Mutations in a minibinder against bacterial arsenate reductase

The starting design was a 76-residue minibinder that laid two helices against bacterial arsenate reductase.

Target sequence: MFYLYYGETVPIEVSMPMKKIYHLSSCSTCQRIIKDLQPLTDFELQDIKSEPITTSQLEEMHSLSNSYEALFSKRAVLYRERNLKEQNLTEDDFKDLILEQYTFLKRPVIIVDDQIFIGNSKKVVEAAKKAIHS

Starting design: SEEERLAIENKYLFQLALILVEQLEARHGDPAAEEEQARIEAETARVRAEFVRVRKEYVRVRRRNAAASGQSPAAQ

Structure prediction before any mutation:
């Protein structure tokens, strides 16, 4: 089954992966977490430096998290350098910053069907592991 | 089938949400467009909520159908 989508025929095959990890391959913490989550059957992995996230990808994350701030890394060097802590950032600001600089996206972001797991805390990683393997 | 209909609806709602977000961005900060902006904001919120609802239902139906056939996609 097909339908027209941006001027192209798109298969309606519902095998489009809903199992996705956004990560940074140069980040040792991300590498360790991804190793701990194995096996990752049918997962798509995206290195956010070499393959920048799209608006479409960020909107999917937001739909699942209900917050751009939840996706935003306050550990980014540019967060301190731009003195962003002293500003009253809005959801639109967090969205714009994440799209501007990949370092503002928390890492990893793990999507398992209708669930999202954001960041590298032990609690979050353990919850992601349960969702992936349950 | 129900699963195929939900897959199509899920994809459609996501694309509609993207279009509405783009329309909202195009009008951001324009005082002449305040009423239109408010209308688009409300519609965007409704479409996003429906997208999440349909995605959850799609996941549920996929899992039910796999269980009926003796396979479980949730195990992936």
């Amino acid at each position: 089954m097909f339908y027209l989508y941006y001027g192209e025929t798109v298969p309606i095959e519902v095998s489009m992966p809903m199992k996705k990890i956004y990560h940074l391959s140069s980040c040792s913490t991300c590498q360790r977490i991804i190793k701990d989550l194995q096996p990752l059957t049918d997962f798509e992995l995206q290195d956010i430096k070499s393959e920048p996230i799209t608006t479409s990808q960020l909107e999917e994350m937001h739909s699942l998290s209900n917050s751009y701030e939840a996706l935003f890394s306050k550990r980014a060097v540019l967060y301190r350098e731009r003195n962003l802590k002293e500003q009253n950032l809005t959801e639109d600001d967090f969205k714009d910053l994440i799209l501007e600089q990949y370092t503002f996206l928390k890492r990893p972001v793990i999507i398992v069907d209708d669930q999202i797991f954001i960041g590298n805390s032990k609690k979050v990683v353990e919850a992601a592991k349960k969702a992936i393997h349950s | 089938s129900e699963e195929e209909r939900l897959a199509i609806e899920n994809k459609y709602l996501f694309q509609l949400a993207l279009i509405l977000v783009e329309q909202l961005e195009a009008r951001h900060g324009d005082p002449a467009a305040e009423e239109e902006q408010a209308r688009i904001e409300a519609e965007t919120a409704r479409v996003r909520a429906e997208f999440v609802r349909v995605r959850k239902e799609y996941v549920r139906v996929r899992r039910r159908n796999a269980a009926a056939s003796g396979q479980s996609p949730a195990a992936q």

On binder helix 1, Ile8 rested against target Ile12, Phe14 and Leu18 covered the target helix around Ser56 and Glu59, and Glu25 paired with target Lys95. On helix 2, Arg48 and Arg55 formed salt bridges with target Glu59 and Glu60, while Lys56, Val59 and Arg63 met an acidic target loop at Asp113 and Asp114. All structures and binding effects here, however plausible, were computed rather than measured.

Step 1 was R48H, on the helix 2 arginine that paired with target Glu59. The prediction was a regression from the running best, still the starting design. The variant could not be placed reliably on the target. Histidine is shorter and mostly neutral, so it probably could not replace arginine's reach and charge.

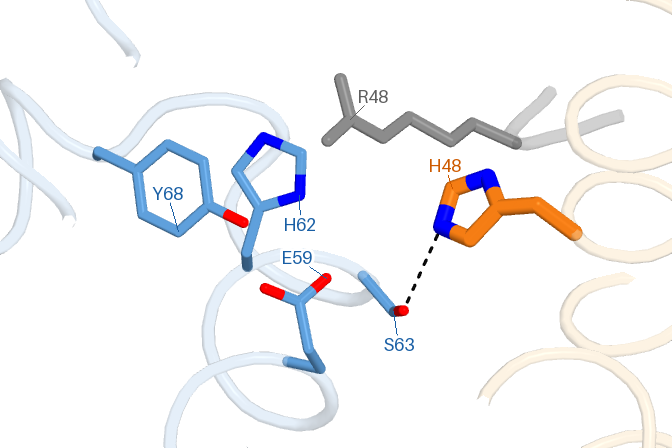
R48H near target Glu59, His62, Ser63 and Tyr68, with the old side chain gray, the new one orange and target residues blue. In every panel, a dashed line is a polar contact in that particular model; some don't hold up in repeat predictions, and the text doesn't count them.

Step 2 was I8Y, where the helix 1 isoleucine lay against target Ile12. It left the design a stronger predicted binder and was carried forward. Tyr8 held no consistent contact with the target in this model, so the contacts did not explain the gain.

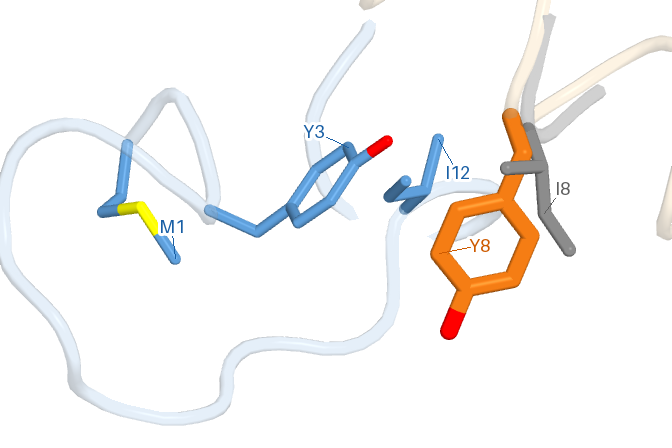
I8Y beside target Met1, Tyr3 and Ile12.

Step 3 was R48Y+R62F. In the running best, binder Arg48 leaned on target His62, and binder Arg62 paired with target Asp113. The computed outcome was a large loss of binding, with no dependable binding mode. Removing positive charges opposite an acidic surface was a plausible cause, though neither mutation was tested alone.

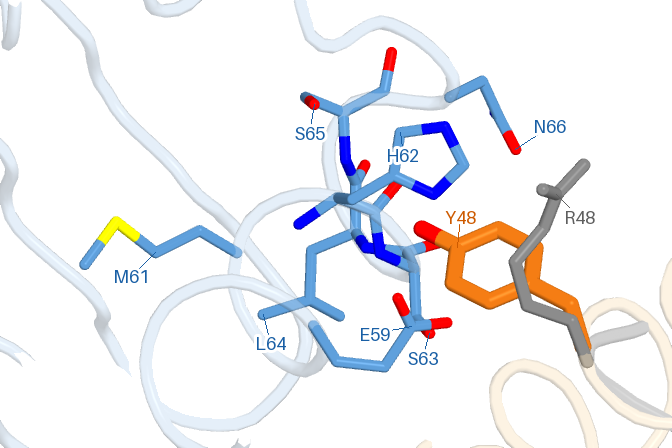
R48Y laid onto the earlier design's pose, near target Glu59, His62 and Ser63.

Step 4 was K11E+V59E. Binder Lys11 only grazed target Met16, while binder Val59 sat against target Asp113 and Asp114. Under this variant, interaction was predicted to be strongly disfavoured, and no clear arrangement emerged. A glutamate beside those aspartates would probably be repelled, but the mutation at position 11 could also have contributed.

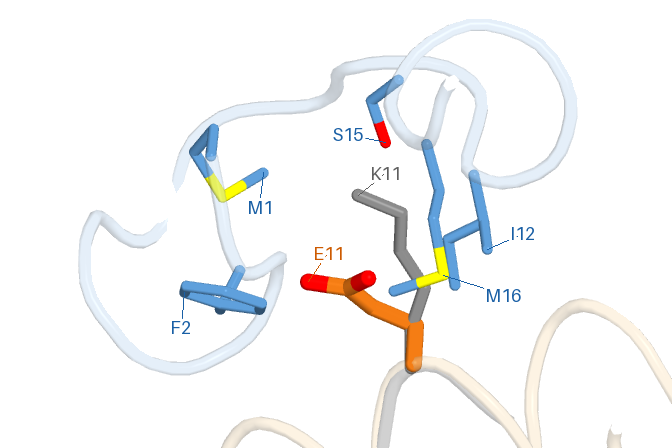
K11E laid onto the earlier design's pose, near target Ile12, Ser15 and Met16.

Step 5 was L18Y, on the helix 1 leucine that covered target Ser56 and Glu59. With it engineered in, the modelled binder was a looser partner. Tyr18 kept only Ser56, and the binder shifted. Its Asn10, Tyr12 and Leu16 picked up target Met16, Tyr3 and Tyr5, respectively, but its Phe14 lost target Ser56 and Glu60, and its Glu25 lost target Lys95. The larger ring seemed to push helix 1 out of a better seat.

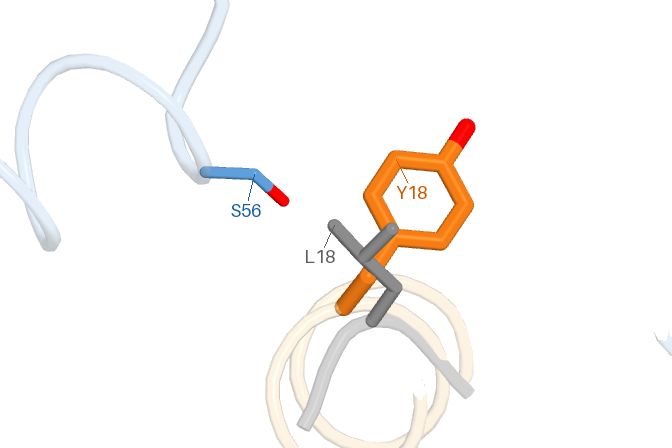
L18Y beside target Ser56, with the old binder laid onto the new pose.

Step 6 was V59Y, at the valine facing target Asp113 and Asp114. With it in place, predicted binding fell sharply. The binder's position became uncertain, perhaps because an aromatic ring needed more room than the target loop allowed.

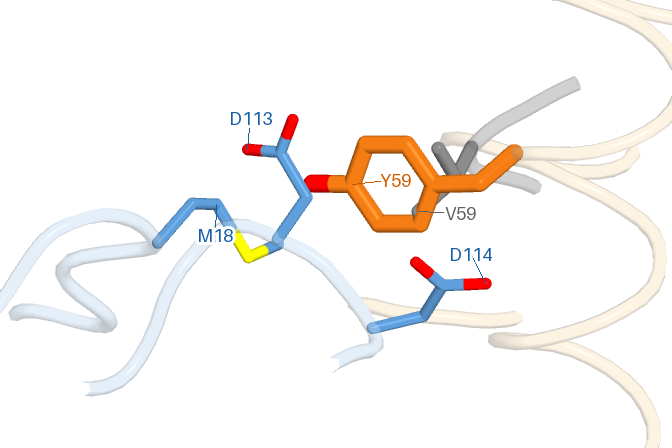
V59Y near target Met18, Asp113 and Asp114.

Step 7 was R48T, replacing the arginine that lay against target His62. This came out as a large predicted regression from the running best, without a trustworthy placement. Threonine is short, uncharged and a poor helix former, any of which could have mattered where a long, basic side chain had been.

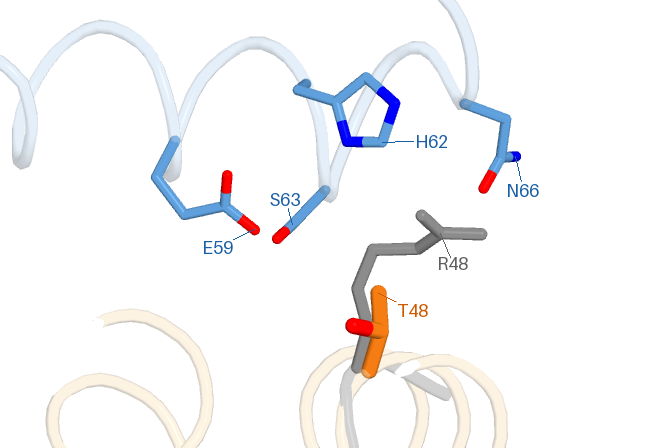
R48T laid onto the earlier design's pose, near target Glu59, His62, Ser63 and Asn66.

Step 8 was V59A, again at the contact with target Asp113 and Asp114. It left the design a weaker predicted binder. Ala59 touched only Asp113, and the binder moved. Its Arg55 settled against target Asp113, but its Val52 left target Ser63 and its Lys56 lost the salt bridge to target Asp114. Alanine was probably too small to support helix 2 as valine had.

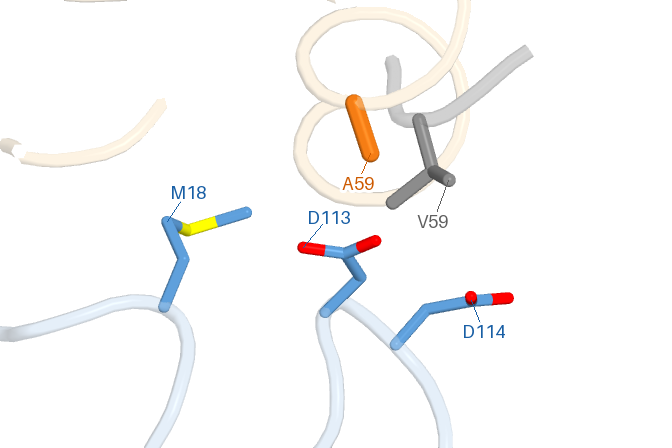
V59A beside target Met18, Asp113 and Asp114.

Step 9 was V59N, putting an amide where valine met the same two aspartates. The outcome was a large loss of predicted binding, and the complex had no well-defined geometry. Asparagine is close to valine in size, which suggested that the position also depended on nonpolar character or branched shape.

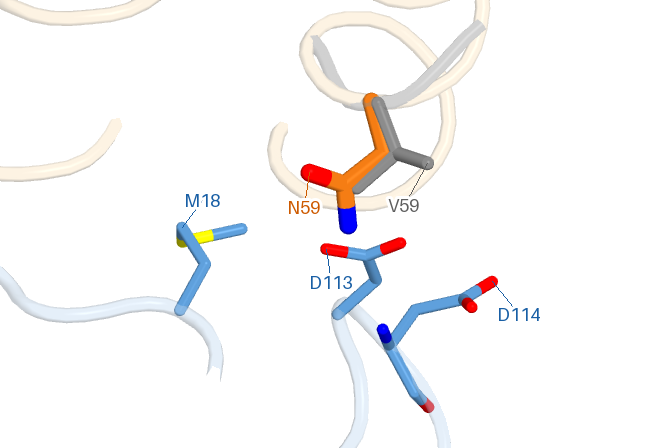
V59N laid onto the earlier design's pose, near target Met18, Asp113 and Asp114.

Step 10 was K11Y, on the helix 1 lysine that brushed target Met16. Under this variant, the modelled interaction was heavily disfavoured. No reliable contacts could be read, but the result hinted that a lightly engaged position could accept a flexible chain and still lack space for a rigid ring.

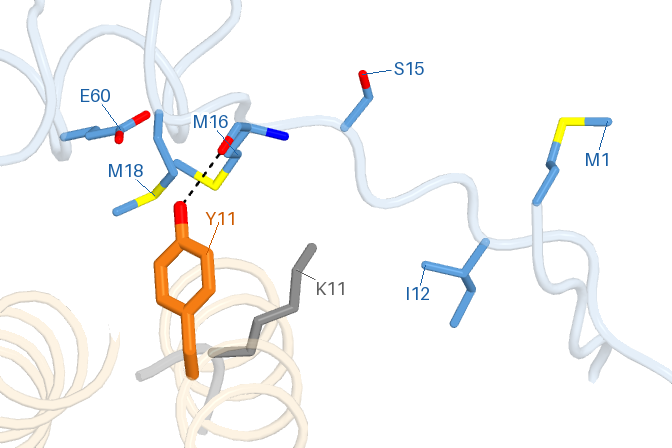
K11Y near target Ile12, Ser15, Met16 and Glu60.

Step 11 was V59W, exchanging the valine against target Asp113 and Asp114 for tryptophan. The target was predicted to find this binder a far looser partner, with no settled way of docking. As with tyrosine, crowding of the loop was the likely reason.

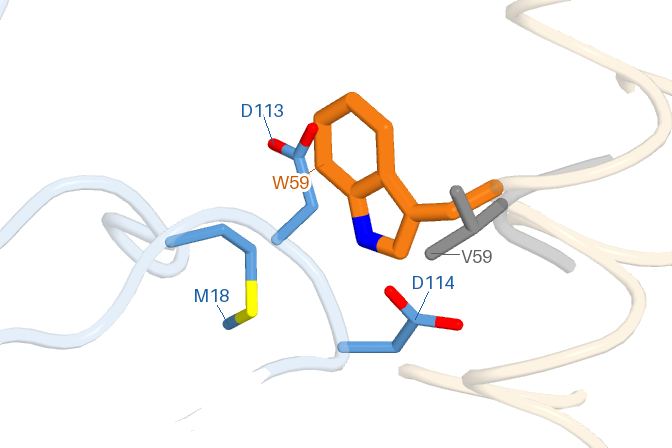
V59W near target Met18, Asp113 and Asp114.

Step 12 was T44L, at a helix 2 threonine with no lasting target contact. With it in place, predicted binding rose, and it joined I8Y in the running best. Leu44 made no lasting contact either, so the interface offered no explanation. Leucine favours helices more than threonine does and may have steadied helix 2.

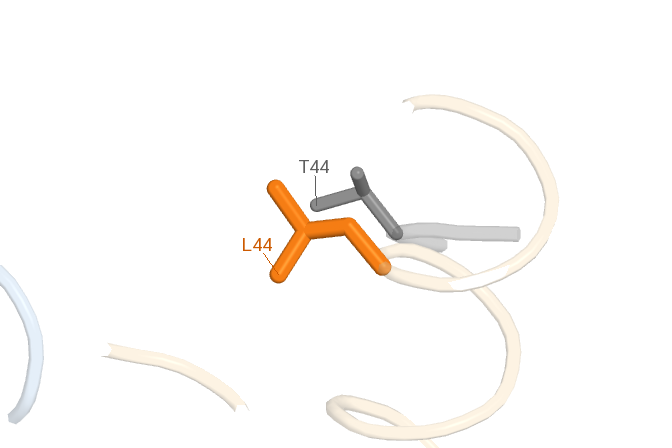
T44L, with no target residue close enough to be drawn.

Step 13 was Y12W+F14K. Binder Tyr12 lay on the target strand residues Tyr3 and Tyr5, and binder Phe14 nestled among target Val14, Met16, Ser56, Glu59 and Glu60. The pair was a large computed regression from the running best and gave no credible placement. Losing the broad packing of Phe14 may have outweighed any attraction between lysine and the glutamates, although the bulkier Trp12 could also have been responsible.

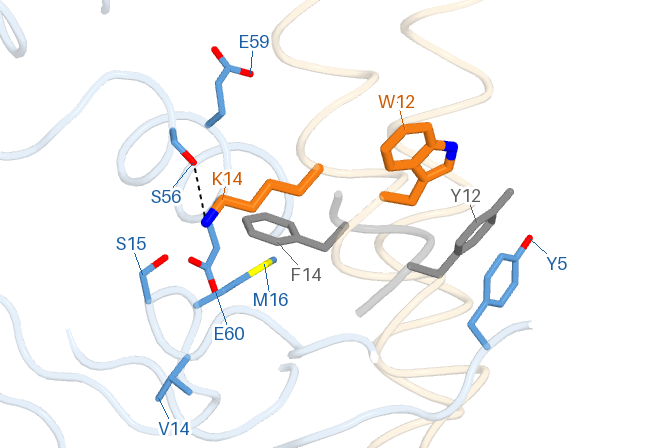
Y12W+F14K among target Tyr5, Val14, Met16, Ser56, Glu59 and Glu60.

Step 14 was Y12L+L18Q. Binder Tyr12 touched target Tyr3 and Tyr5, while binder Leu18 touched target Val14, Ser56 and Glu59. The mutations left a much weaker predicted binder whose orientation was unresolved. One removed an aromatic ring and the other made a nonpolar contact polar, so either could have loosened helix 1.

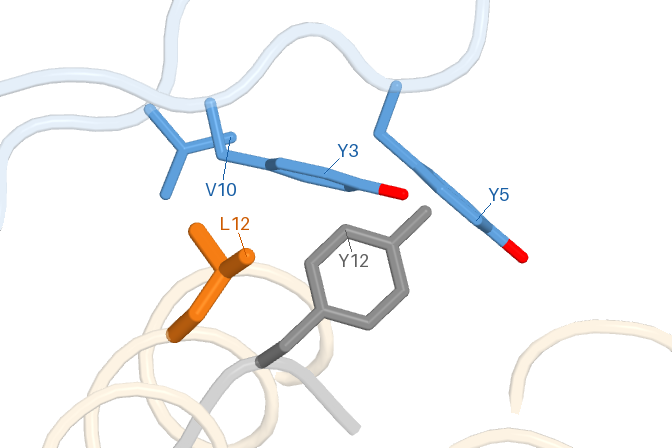
Y12L beside target Tyr3, Tyr5 and Val10.

Step 15 was K11Q+H28K. Binder Lys11 skimmed target Ile12, Val14 and Met16, and His28, in the binder's loop, just reached target Asp92. The outcome was a predicted gain in binding, and both mutations were kept. Gln11 lightly touched target Val14, Ser15 and Met16, while Lys28 formed a salt bridge with target Asp96. Binder Ile19 gained target Tyr5, binder Phe14 lost target Val14, and binder Glu25 came close to the like charges of target Asp92 and Asp96. The new salt bridge was a plausible contributor, but the credit could not be divided.

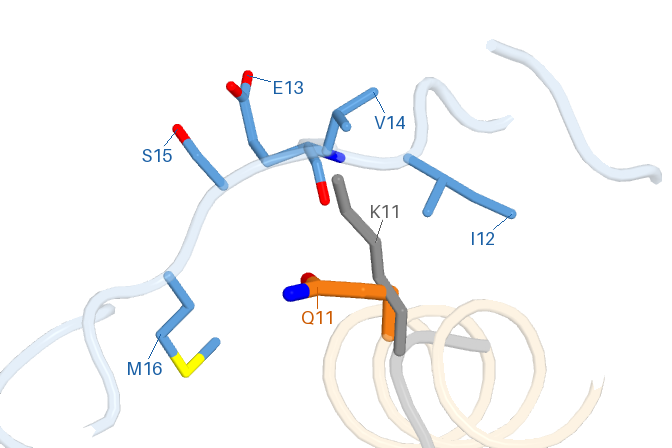
K11Q near target Ile12, Val14, Ser15 and Met16.

Step 16 was V21E+E34A. Binder Val21 rested on target Glu59, and binder Glu34 had no regular partner on the target. With both engineered in, the binder was expected to be a much looser partner, and it found no convincing fit. Repulsion between Glu21 and target Glu59 seemed likely, though an effect of E34A could not be excluded.

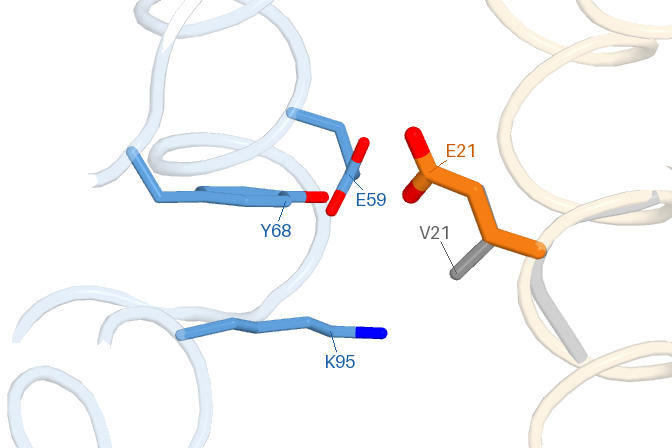
V21E laid onto the earlier design's pose, near target Glu59, Tyr68 and Lys95.

The best design in the series was I8Y+K11Q+H28K+T44L. It ranked far above the start in predicted binding and had a confidently modelled interface, in which its Tyr8 lay against target Met1.

Final design: SEEERLAYENQYLFQLALILVEQLEARKGDPAAEEEQARIEAELARVRAEFVRVRKEYVRVRRRNAAASGQSPAAQ

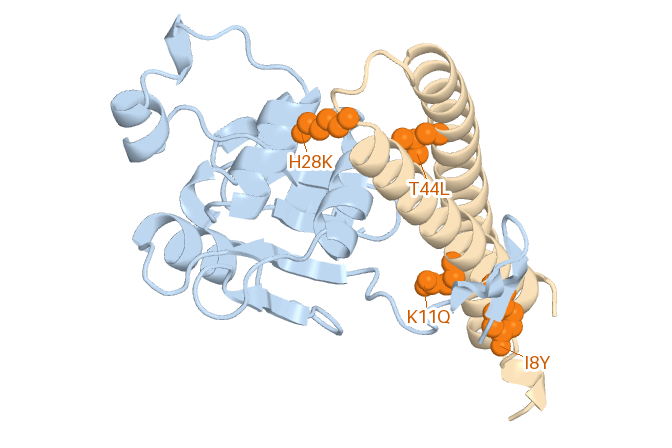
The whole final complex, with the target pale blue, the binder pale orange and the side chains of I8Y+K11Q+H28K+T44L as orange spheres.

Overall, the predictions favoured aromatic and aliphatic packing along binder helix 1. Phe14, Leu18 and Val21 covered the target helix around Glu59, while Tyr12, Leu16 and Ile19 met target Tyr3 and Tyr5. Elsewhere they favoured long, basic binder side chains opposite target acids: Arg48 at Glu59, with hydrogen bonds to target His62 and Tyr68, Arg55 at Glu60, Lys56 at Asp114, Arg62 and Arg63 at Asp113, and Lys28 at Asp96. Of these basic residues, only Arg48 was probed alone. Valine was preferred to every replacement tried at binder position 59, and Tyr8 and Leu44 helped for less clear reasons.

The predictions argued against replacing binder Arg48 and against large rings at binder positions 11, 18 and 59. On the weaker evidence of paired mutations, they also discouraged polar replacements for Phe14 or Leu18 and new acids facing the target's carboxylates.